The starting design is an antibody Fv that sits against a mostly helical face of a STAS domain-containing protein from Kiloniella, gripping it with loops from both VH and VL. Every complex described here is modeled, and every outcome is a prediction rather than a measurement.

Target: MAGEFTFTDHPIFRDMIDEAVKTGARSIQLDLQEVEYIDSAGLGMFLVANERSGEEGWKFSISNPREKVQKMFTLAKLETIVPIITD

Starting design: VH: QVQLQQSGPRLVRPSQTLSLTCAISGDSINRPYIGISWIRQSPSRGLEWLGRTYYHPKQGNDYAVSVKSRITVNPDTSRNQFTLQLNSVTPEDTALYYCARFILIGGVTDIWGQGTLVTVSS VL: QSALTQPASVSGSPGQSITISCTGTSSDEDLFMFVSWYQQHPDKAPKVLLYEVNKRGSGVSSRFSGSKSGNTASLTISGLQAEDQADYHCSSIDLAYNQVFGGGTKLTVL

The predicted pose of the binder on its target:
């Protein structure tokens, strides 16, 4: 994903997850390297995806948040709920 | 409908411990991104955040630097209650004390208790 | 540290628009992504108006809007009404999870 991740991206995000699950993915890692901004609605979508992963038996994680997005994650304590991976 | 009901004494002597309770109704305590903040208000200092505890134990407690050495927020894990303790109070701790629900997603304090006016005097 | 500065008072006539500013002392402008605004009538608890700069709380009129630029956030009330006469508080959260409130602004409707 690139640019801003907001509530209007919800259908795209949901469809992307649905497609990966339909193809039998056991692990979905969301790469945020090109994402410059995220709001509370975007964070909420990540929490929903993580909860869904637990219910359906696949793993959800986030990778490579930029500095501004990482500050957002830190302020929301997102790392206590969703795995954040940096390479 | 989520409601916060506060209780506790209105008069506390200097050097004693101020204890207040916040009871939550209509909210689920198993949600991992909700917390309870304690905020006080006085004419001289306005609104002052004191601390926060979260429903999820991994999220810990956060305390304002100004009171960190004297404050404890204790969850009651068996019910939707949280207790504020502020030790070694002085008359400067006289204020209207609120508990309020905090939502980590968006950083909002969306529901406030009714307030408890606490006077610290001899 | 009172990190947030608000004007002590502001006034306007019914139907006008007014703006209340909230300026932080921190050089990290990204911290203002979690700016929130609260309305407080006399003898009442505060009520959330805005959070995350410009998102409205439940049931809050679209007459209330928010913005930020750098380390300054703004609350705008359009179509000013008598019941808007109240105190308005801004707030932000820092990376140590401290919540800071501005000193508050008393709005008088003339």
């Amino acid at each position: 994903m690139a640019g801003e991740f907001t509530f209007t991206d919800h259908p795209i995000f949901r469809d992307m997850i649905d497609e990966a699950v339909k193809t039998g993915a056991r692990s979905i890692q969301l790469d945020l390297q090109e994402v410059e901004y995220i709001d509370s609605a975007g964070l909420g979508m990540f929490l929903v995806a993580n909860e869904r992963s637990g219910e359906e038996g696949w793993k959800f994680s986030i990778s490579n948040p930029r500095e501004k997005v990482q500050k957002m994650f830190t302020l929301a304590k997102l790392e206590t709920i969703v795995p954040i991976i940096t390479d | 409908q989520v409601q916060l009901q506060q209780s506790g004494p209105r008069l506390v002597r200097p050097s004693q411990t101020l204890s207040l309770t916040c009871a939550i109704s209509g909210d689920s305590i198993n949600r991992p991104y909700i917390g309870i903040s304690w905020i006080r208000q006085s004419p001289s200092r306005g609104l002052e955040w004191l601390g926060r505890t979260y429903y999820h134990p991994k999220q810990g407690n956060d305390y304002a630097v100004s009171v960190k050495s004297r404050i404890t927020v204790n969850p009651d894990t068996s019910r939707n209650q949280f207790t504020l303790q502020l030790n070694s109070v002085t008359p400067e701790d006289t204020a209207l004390y609120y508990c309020a629900r905090f939502i980590l997603i968006g950083g909002v304090t969306d529901i406030w208790g009714q307030g408890t006016l606490v006077t610290v005097s001899s | 540290q009172s990190a947030l500065t608000q004007p002590a008072s502001v006034s306007g006539s019914p139907g006008q628009s007014i703006t209340i500013s909230c300026t932080g002392t921190s050089s990290d402008e990204d911290l203002f992504m979690f700016v929130s605004w609260y309305q407080q009538h006399p003898d009442k608890a505060p009520k959330v108006l805005l959070y995350e700069v410009n998102k409205r709380g439940s049931g809050v009129s679209s007459r209330f809007s928010g913005s930020k630029s750098g380390n300054t956030a703004s609350l705008t009330i359009s179509g000013l009404q008598a019941e808007d006469q109240a105190d308005y508080h801004c707030s932000s959260i820092d990376l140590a999870y401290n919540q800071v409130f501005g000193g508050g602004t008393k709005l008088t409707v003339l």

Numbering runs sequentially along each chain, and binder residues carry a VH or VL label. Nonpolar binder side chains cover target L43, L47, M72 and L75. Around them, salt bridges join VL D28 and D30 to target K71, VH D62 to target K77, and VL K55 to target D39. This design is the first reference, and a variant replaces the reference only by improving on it.

What happens with I to L at VH position 105 and D to Q at VL position 30? The isoleucine rests on target S40, L43 and L47, while the aspartate touches target K68 and pairs with K71. The variant is predicted to weaken binding. It has no reliable pose, so the lost charge and altered branching are both only suspects.

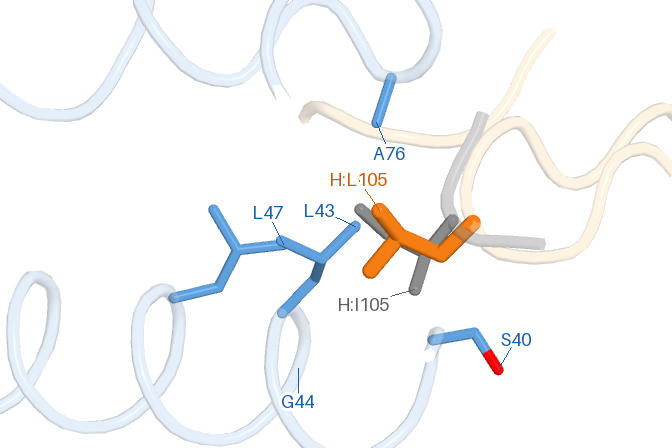
I to L at VH position 105 is shown near target S40, L43 and L47, with the old side chain gray, the new one orange and target residues blue. Dashes in these pictures mark polar contacts in a single prediction; the text follows the consensus of the predictions, so the two can differ.

How about D to S at VL position 30, with Y to F at VH position 54, whose ring lies against target K77? This pair is expected to hurt greatly, and its placement is uncertain. Both mutations remove polar groups near target lysines, a plausible cost that cannot be divided between them.

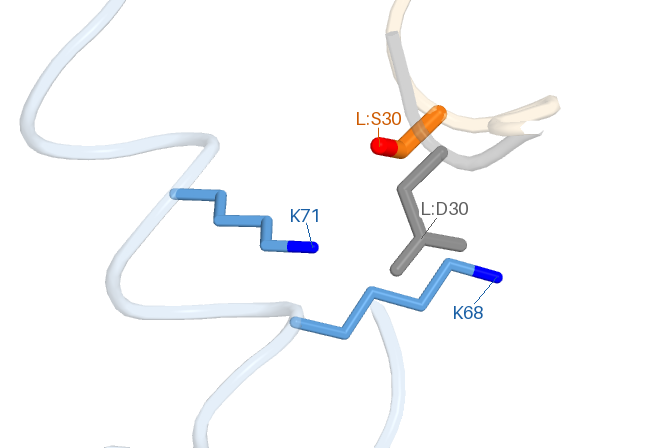
D to S at VL position 30 appears beside target K68 and K71.

VL E52 hydrogen-bonds to target S40 but sits near the like-charged D39, and VL D94 grazes target L75. What follows from E to R at VL position 52 and D to I at VL position 94? The combination is computed to be highly unfavorable. No dependable pose emerges, but losing the serine bonds may outweigh any relief of repulsion, and the isoleucine could also contribute.

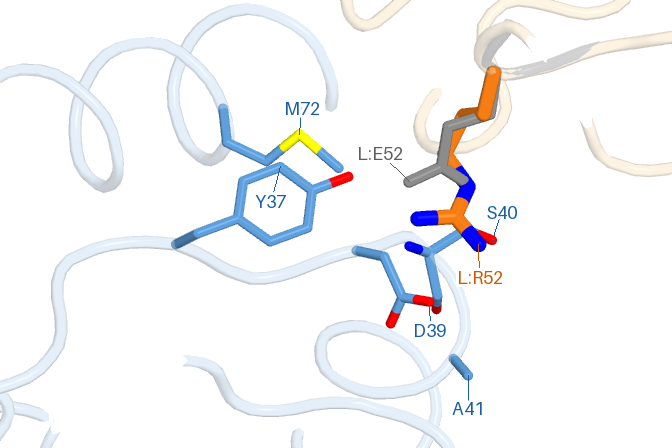
E to R at VL position 52 is laid onto the reference pose near target Y37, D39 and S40.

What does G to A at VH position 106 do, where glycine only brushes target S40? It is predicted to be beneficial, and the variant becomes the reference. Alanine makes equally little contact, while VH I105 leaves target S40 and VL E52 moves away from target D39. The contacts offer no clear explanation, though alanine may steady the loop by restricting its backbone.

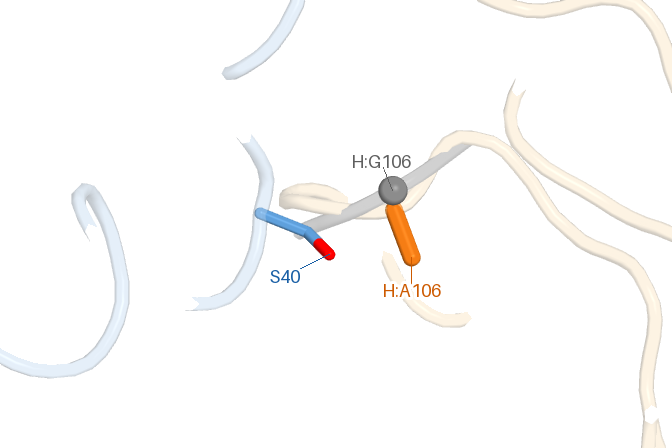
G to A at VH position 106 is drawn with target S40.

VH Y33 leans on target L47, so how does Y to F at VH position 33 fare? This mutation is predicted to be very harmful, leaving no trustworthy pose. Only a hydroxyl is removed, which suggests a polar or structural role that the leucine contact does not reveal.

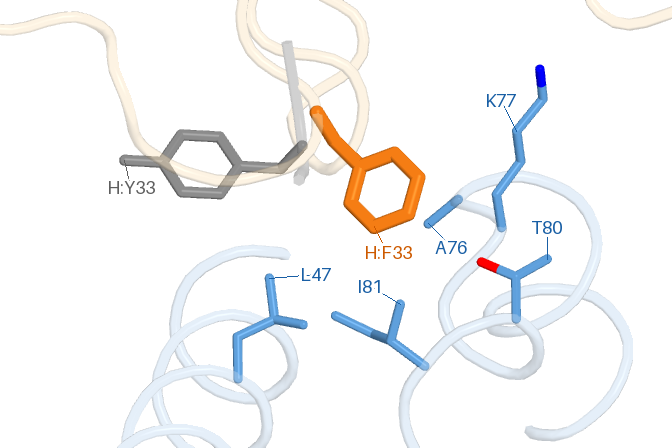
Y to F at VH position 33 is shown with target L47, K77 and I81.

What about Q to W at VH position 59? The glutamine touches target K77 and T80, hydrogen-bonding to T80 and, through its own backbone, to K77. The mutation is expected to hurt. Tryptophan finds no lasting contact, and new bonds from VH Y54 and H56 to target K77 apparently fail to compensate.

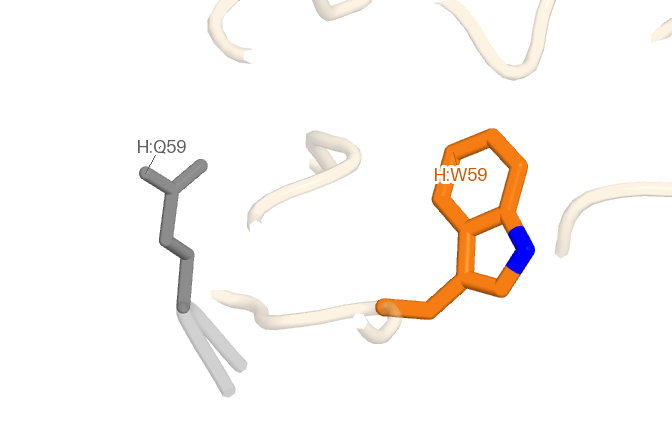
Q to W at VH position 59 is shown with the old binder laid onto the new pose and no target residue close enough to draw.

What if Q to W at VH position 59 comes with I to L at VH position 105, which contacts target L43 and L47? Together they are predicted to weaken binding sharply, and the pose is unresolved. The drop exceeds that for tryptophan alone, suggesting that isoleucine's shape matters.

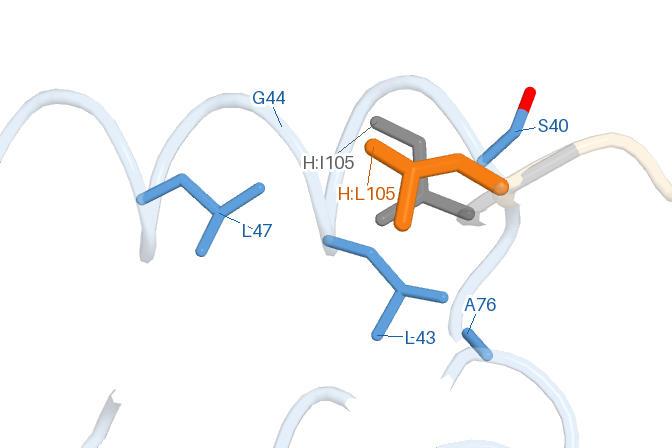
I to L at VH position 105 appears near target L43, G44 and L47.

VL E52 bonds to target S40, and VL K55 pairs with target D39. How do E to N at VL position 52 and K to G at VL position 55 turn out? They are predicted to be strongly deleterious. Although the variant cannot be placed reliably, glycine cannot keep the salt bridge, and the shorter asparagine may miss the serine.

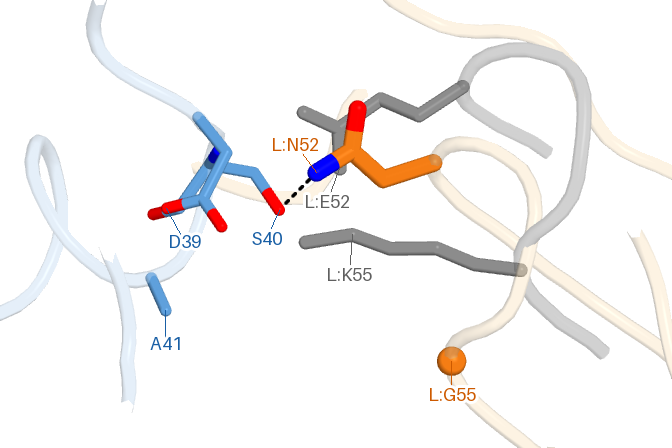
E to N at VL position 52 and K to G at VL position 55 are drawn with target D39, S40 and A41.

What comes of Q to V at VH position 59, the partner of target K77 and T80, plus A to Y at VH position 106, which skims target S40? The result is computed to be very unfavorable, with no convincing pose. Valine lacks glutamine's polar reach, and tyrosine may crowd a spot suited to something small.

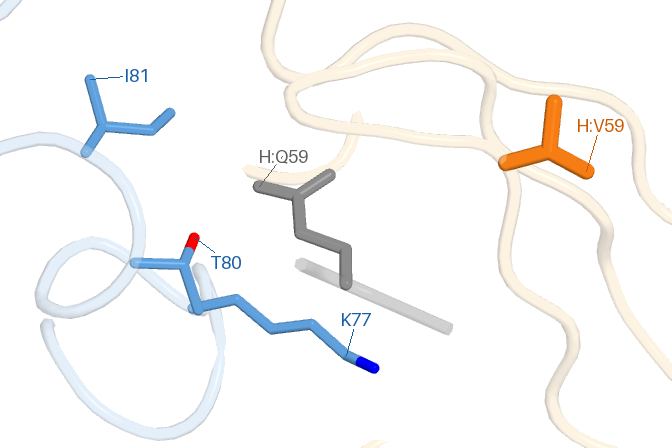
Q to V at VH position 59 is laid onto the reference pose beside target K77, T80 and I81.

VH L104 nestles against target A76 and K77, while VL D30 pairs with target K71. What is the effect of L to F at VH position 104 with D to G at VL position 30? The variant is expected to hurt badly, and its pose is uncertain. The ring may fit poorly, though another setback without this aspartate also points to the lost charge.

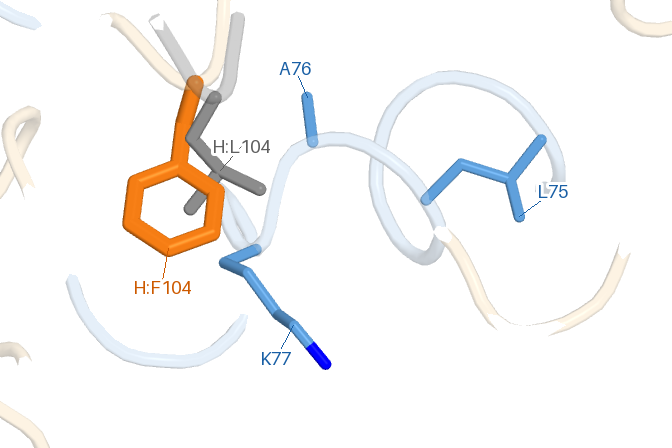
L to F at VH position 104 is shown with target L75, A76 and K77.

How does P to I at VH position 32, which touches target I81, combine with Q to V at VH position 59, which bonds to target K77 and T80? The pair is predicted to be harmful. Isoleucine keeps the proline's contact, but valine makes no stable one. VH H56 picks up target K77 and T80, again seemingly a poor substitute for glutamine.

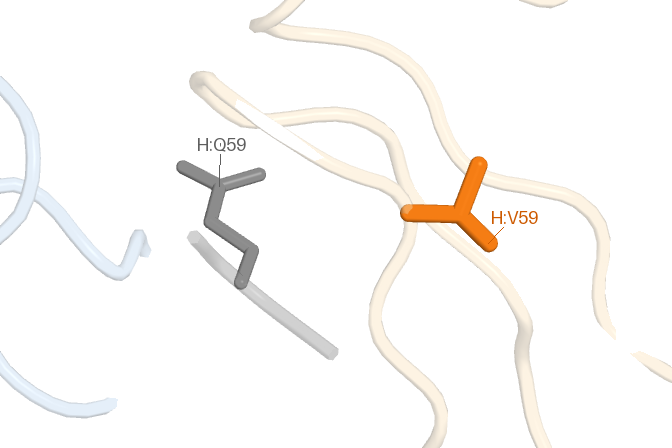
Q to V at VH position 59 appears with the old binder laid onto the new pose and no target residue within drawing range.

VH F102 has no consistent target contact, while VL Y97 touches target L75 and K77 and bonds to the backbone of T74. What do F to Y at VH position 102 and Y to Q at VL position 97 bring? They are predicted to strengthen binding, and both join the reference. The glutamine bonds to the backbones of both target T74 and L75, and VL L95 gains contact with T74, although VL E52 again nears target D39. The added backbone bond is a plausible cause, but VH Y102, still without steady contact, could act indirectly.

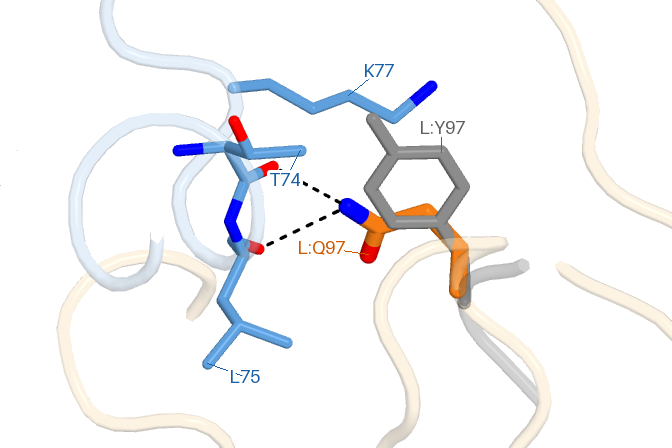
Y to Q at VL position 97 is drawn beside target T74, L75 and K77.

What about P to L at VH position 32 and Y to K at VH position 54, which rest on target I81 and K77 respectively? This variant is computed to be strongly unfavorable. Leucine scarcely reaches I81, and the new lysine sits close to K77, which loses its backbone bond from VH Q59 and its contact with VH L104. Repulsion between the lysines is a likely contributor.

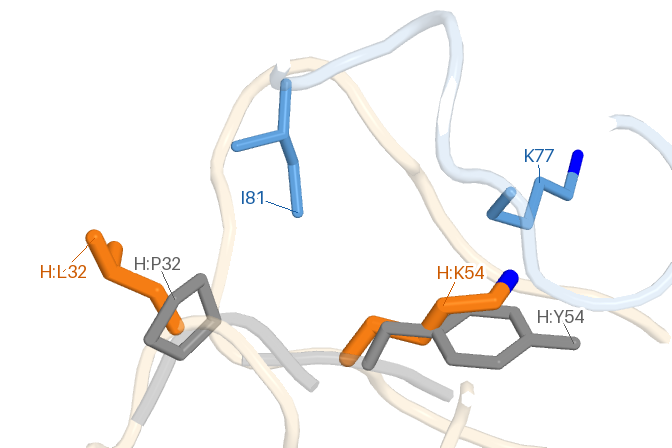
Y to K at VH position 54 and P to L at VH position 32 appear with target K77 and I81.

VH P57 makes no regular contact with the target, so what does P to K at VH position 57 change? It is predicted to be highly deleterious. Lysine gains no stable partner, while VH P32 loses target I81 and VH Q59 loses target K77. Proline probably holds its loop in a shape that presents the glutamine.

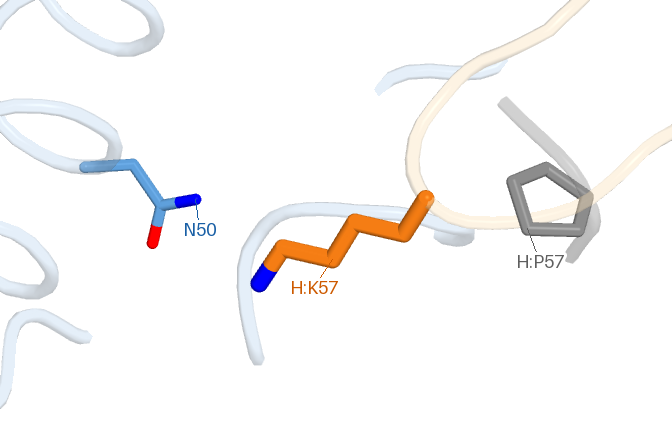
P to K at VH position 57 is shown near target N50, with the old binder laid onto the new pose.

How does the design respond to P to S at VH position 32, against target I81, and G to L at VH position 107, which has no steady contact? The pair is expected to help, and both enter the reference. Serine hardly touches I81, but leucine settles onto target M72 and L75. VH K58 also reaches target T80, and VL E52 bonds to target Y37. Covering more nonpolar surface is the likeliest benefit, though serine's share is unknown.

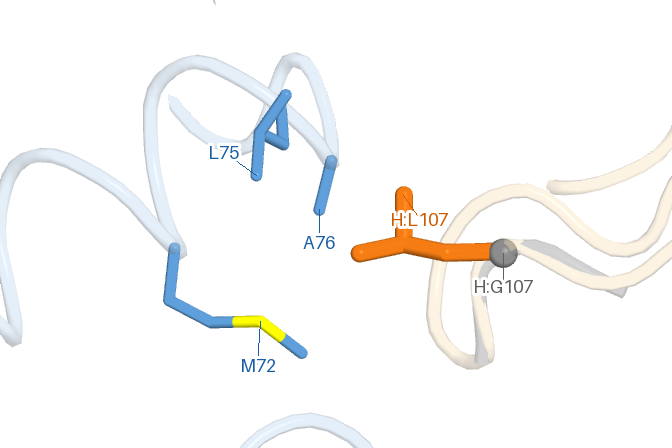
G to L at VH position 107 is drawn with target M72, L75 and A76.

What results from I to L at VH position 105, against target L43 and L47, and V to H at VH position 108, which lacks a steady partner? These mutations are predicted to weaken binding. Leucine touches the same residues and histidine gains none, so the contacts leave the loss unexplained.

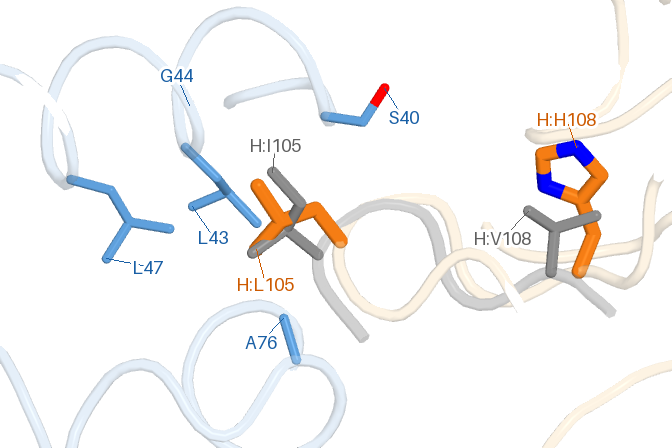
I to L at VH position 105 and V to H at VH position 108 are shown with target S40, L43 and L47.

The best design overall carries VH S32, Y102, A106 and L107, along with VL Q97. It is predicted to bind far better than the start, with moderate confidence in its modeled interface.

Final design: VH: QVQLQQSGPRLVRPSQTLSLTCAISGDSINRSYIGISWIRQSPSRGLEWLGRTYYHPKQGNDYAVSVKSRITVNPDTSRNQFTLQLNSVTPEDTALYYCARYILIALVTDIWGQGTLVTVSS VL: QSALTQPASVSGSPGQSITISCTGTSSDEDLFMFVSWYQQHPDKAPKVLLYEVNKRGSGVSSRFSGSKSGNTASLTISGLQAEDQADYHCSSIDLAQNQVFGGGTKLTVL

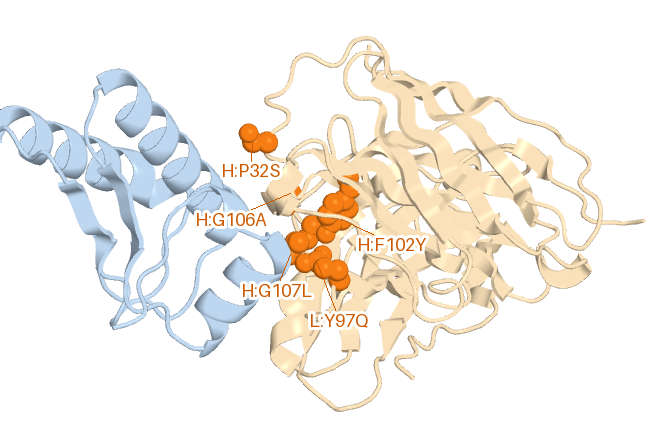
The whole final complex shows the target in pale blue and the binder in pale orange, with side chains that differ from the start as orange spheres.

Against this target, the predictions favor a nonpolar core: VH Y33 and I105 over target L47, VH L104 over target A76, and VH L107 with VL F34 over target M72 and L75. Around it they favor complementary charges, with VL D28 and D30 facing target K71, VH D62 facing target K77, and VL K55 facing target D39. Long polar side chains supply hydrogen bonds, from VH Q59 to target T80, VL E52 to target Y37 and S40, and VL Q97 to the target backbone at T74 and L75. Several of these preferences rest on paired mutations or modeled contacts alone.

Single mutations support alanine at VH 106 and keeping VH Y33, P57 and Q59. The predictions discourage placing a positive charge beside target K77, stripping the rim of its charged partners, and assuming that conservative swaps at VH 33 or 105 are harmless.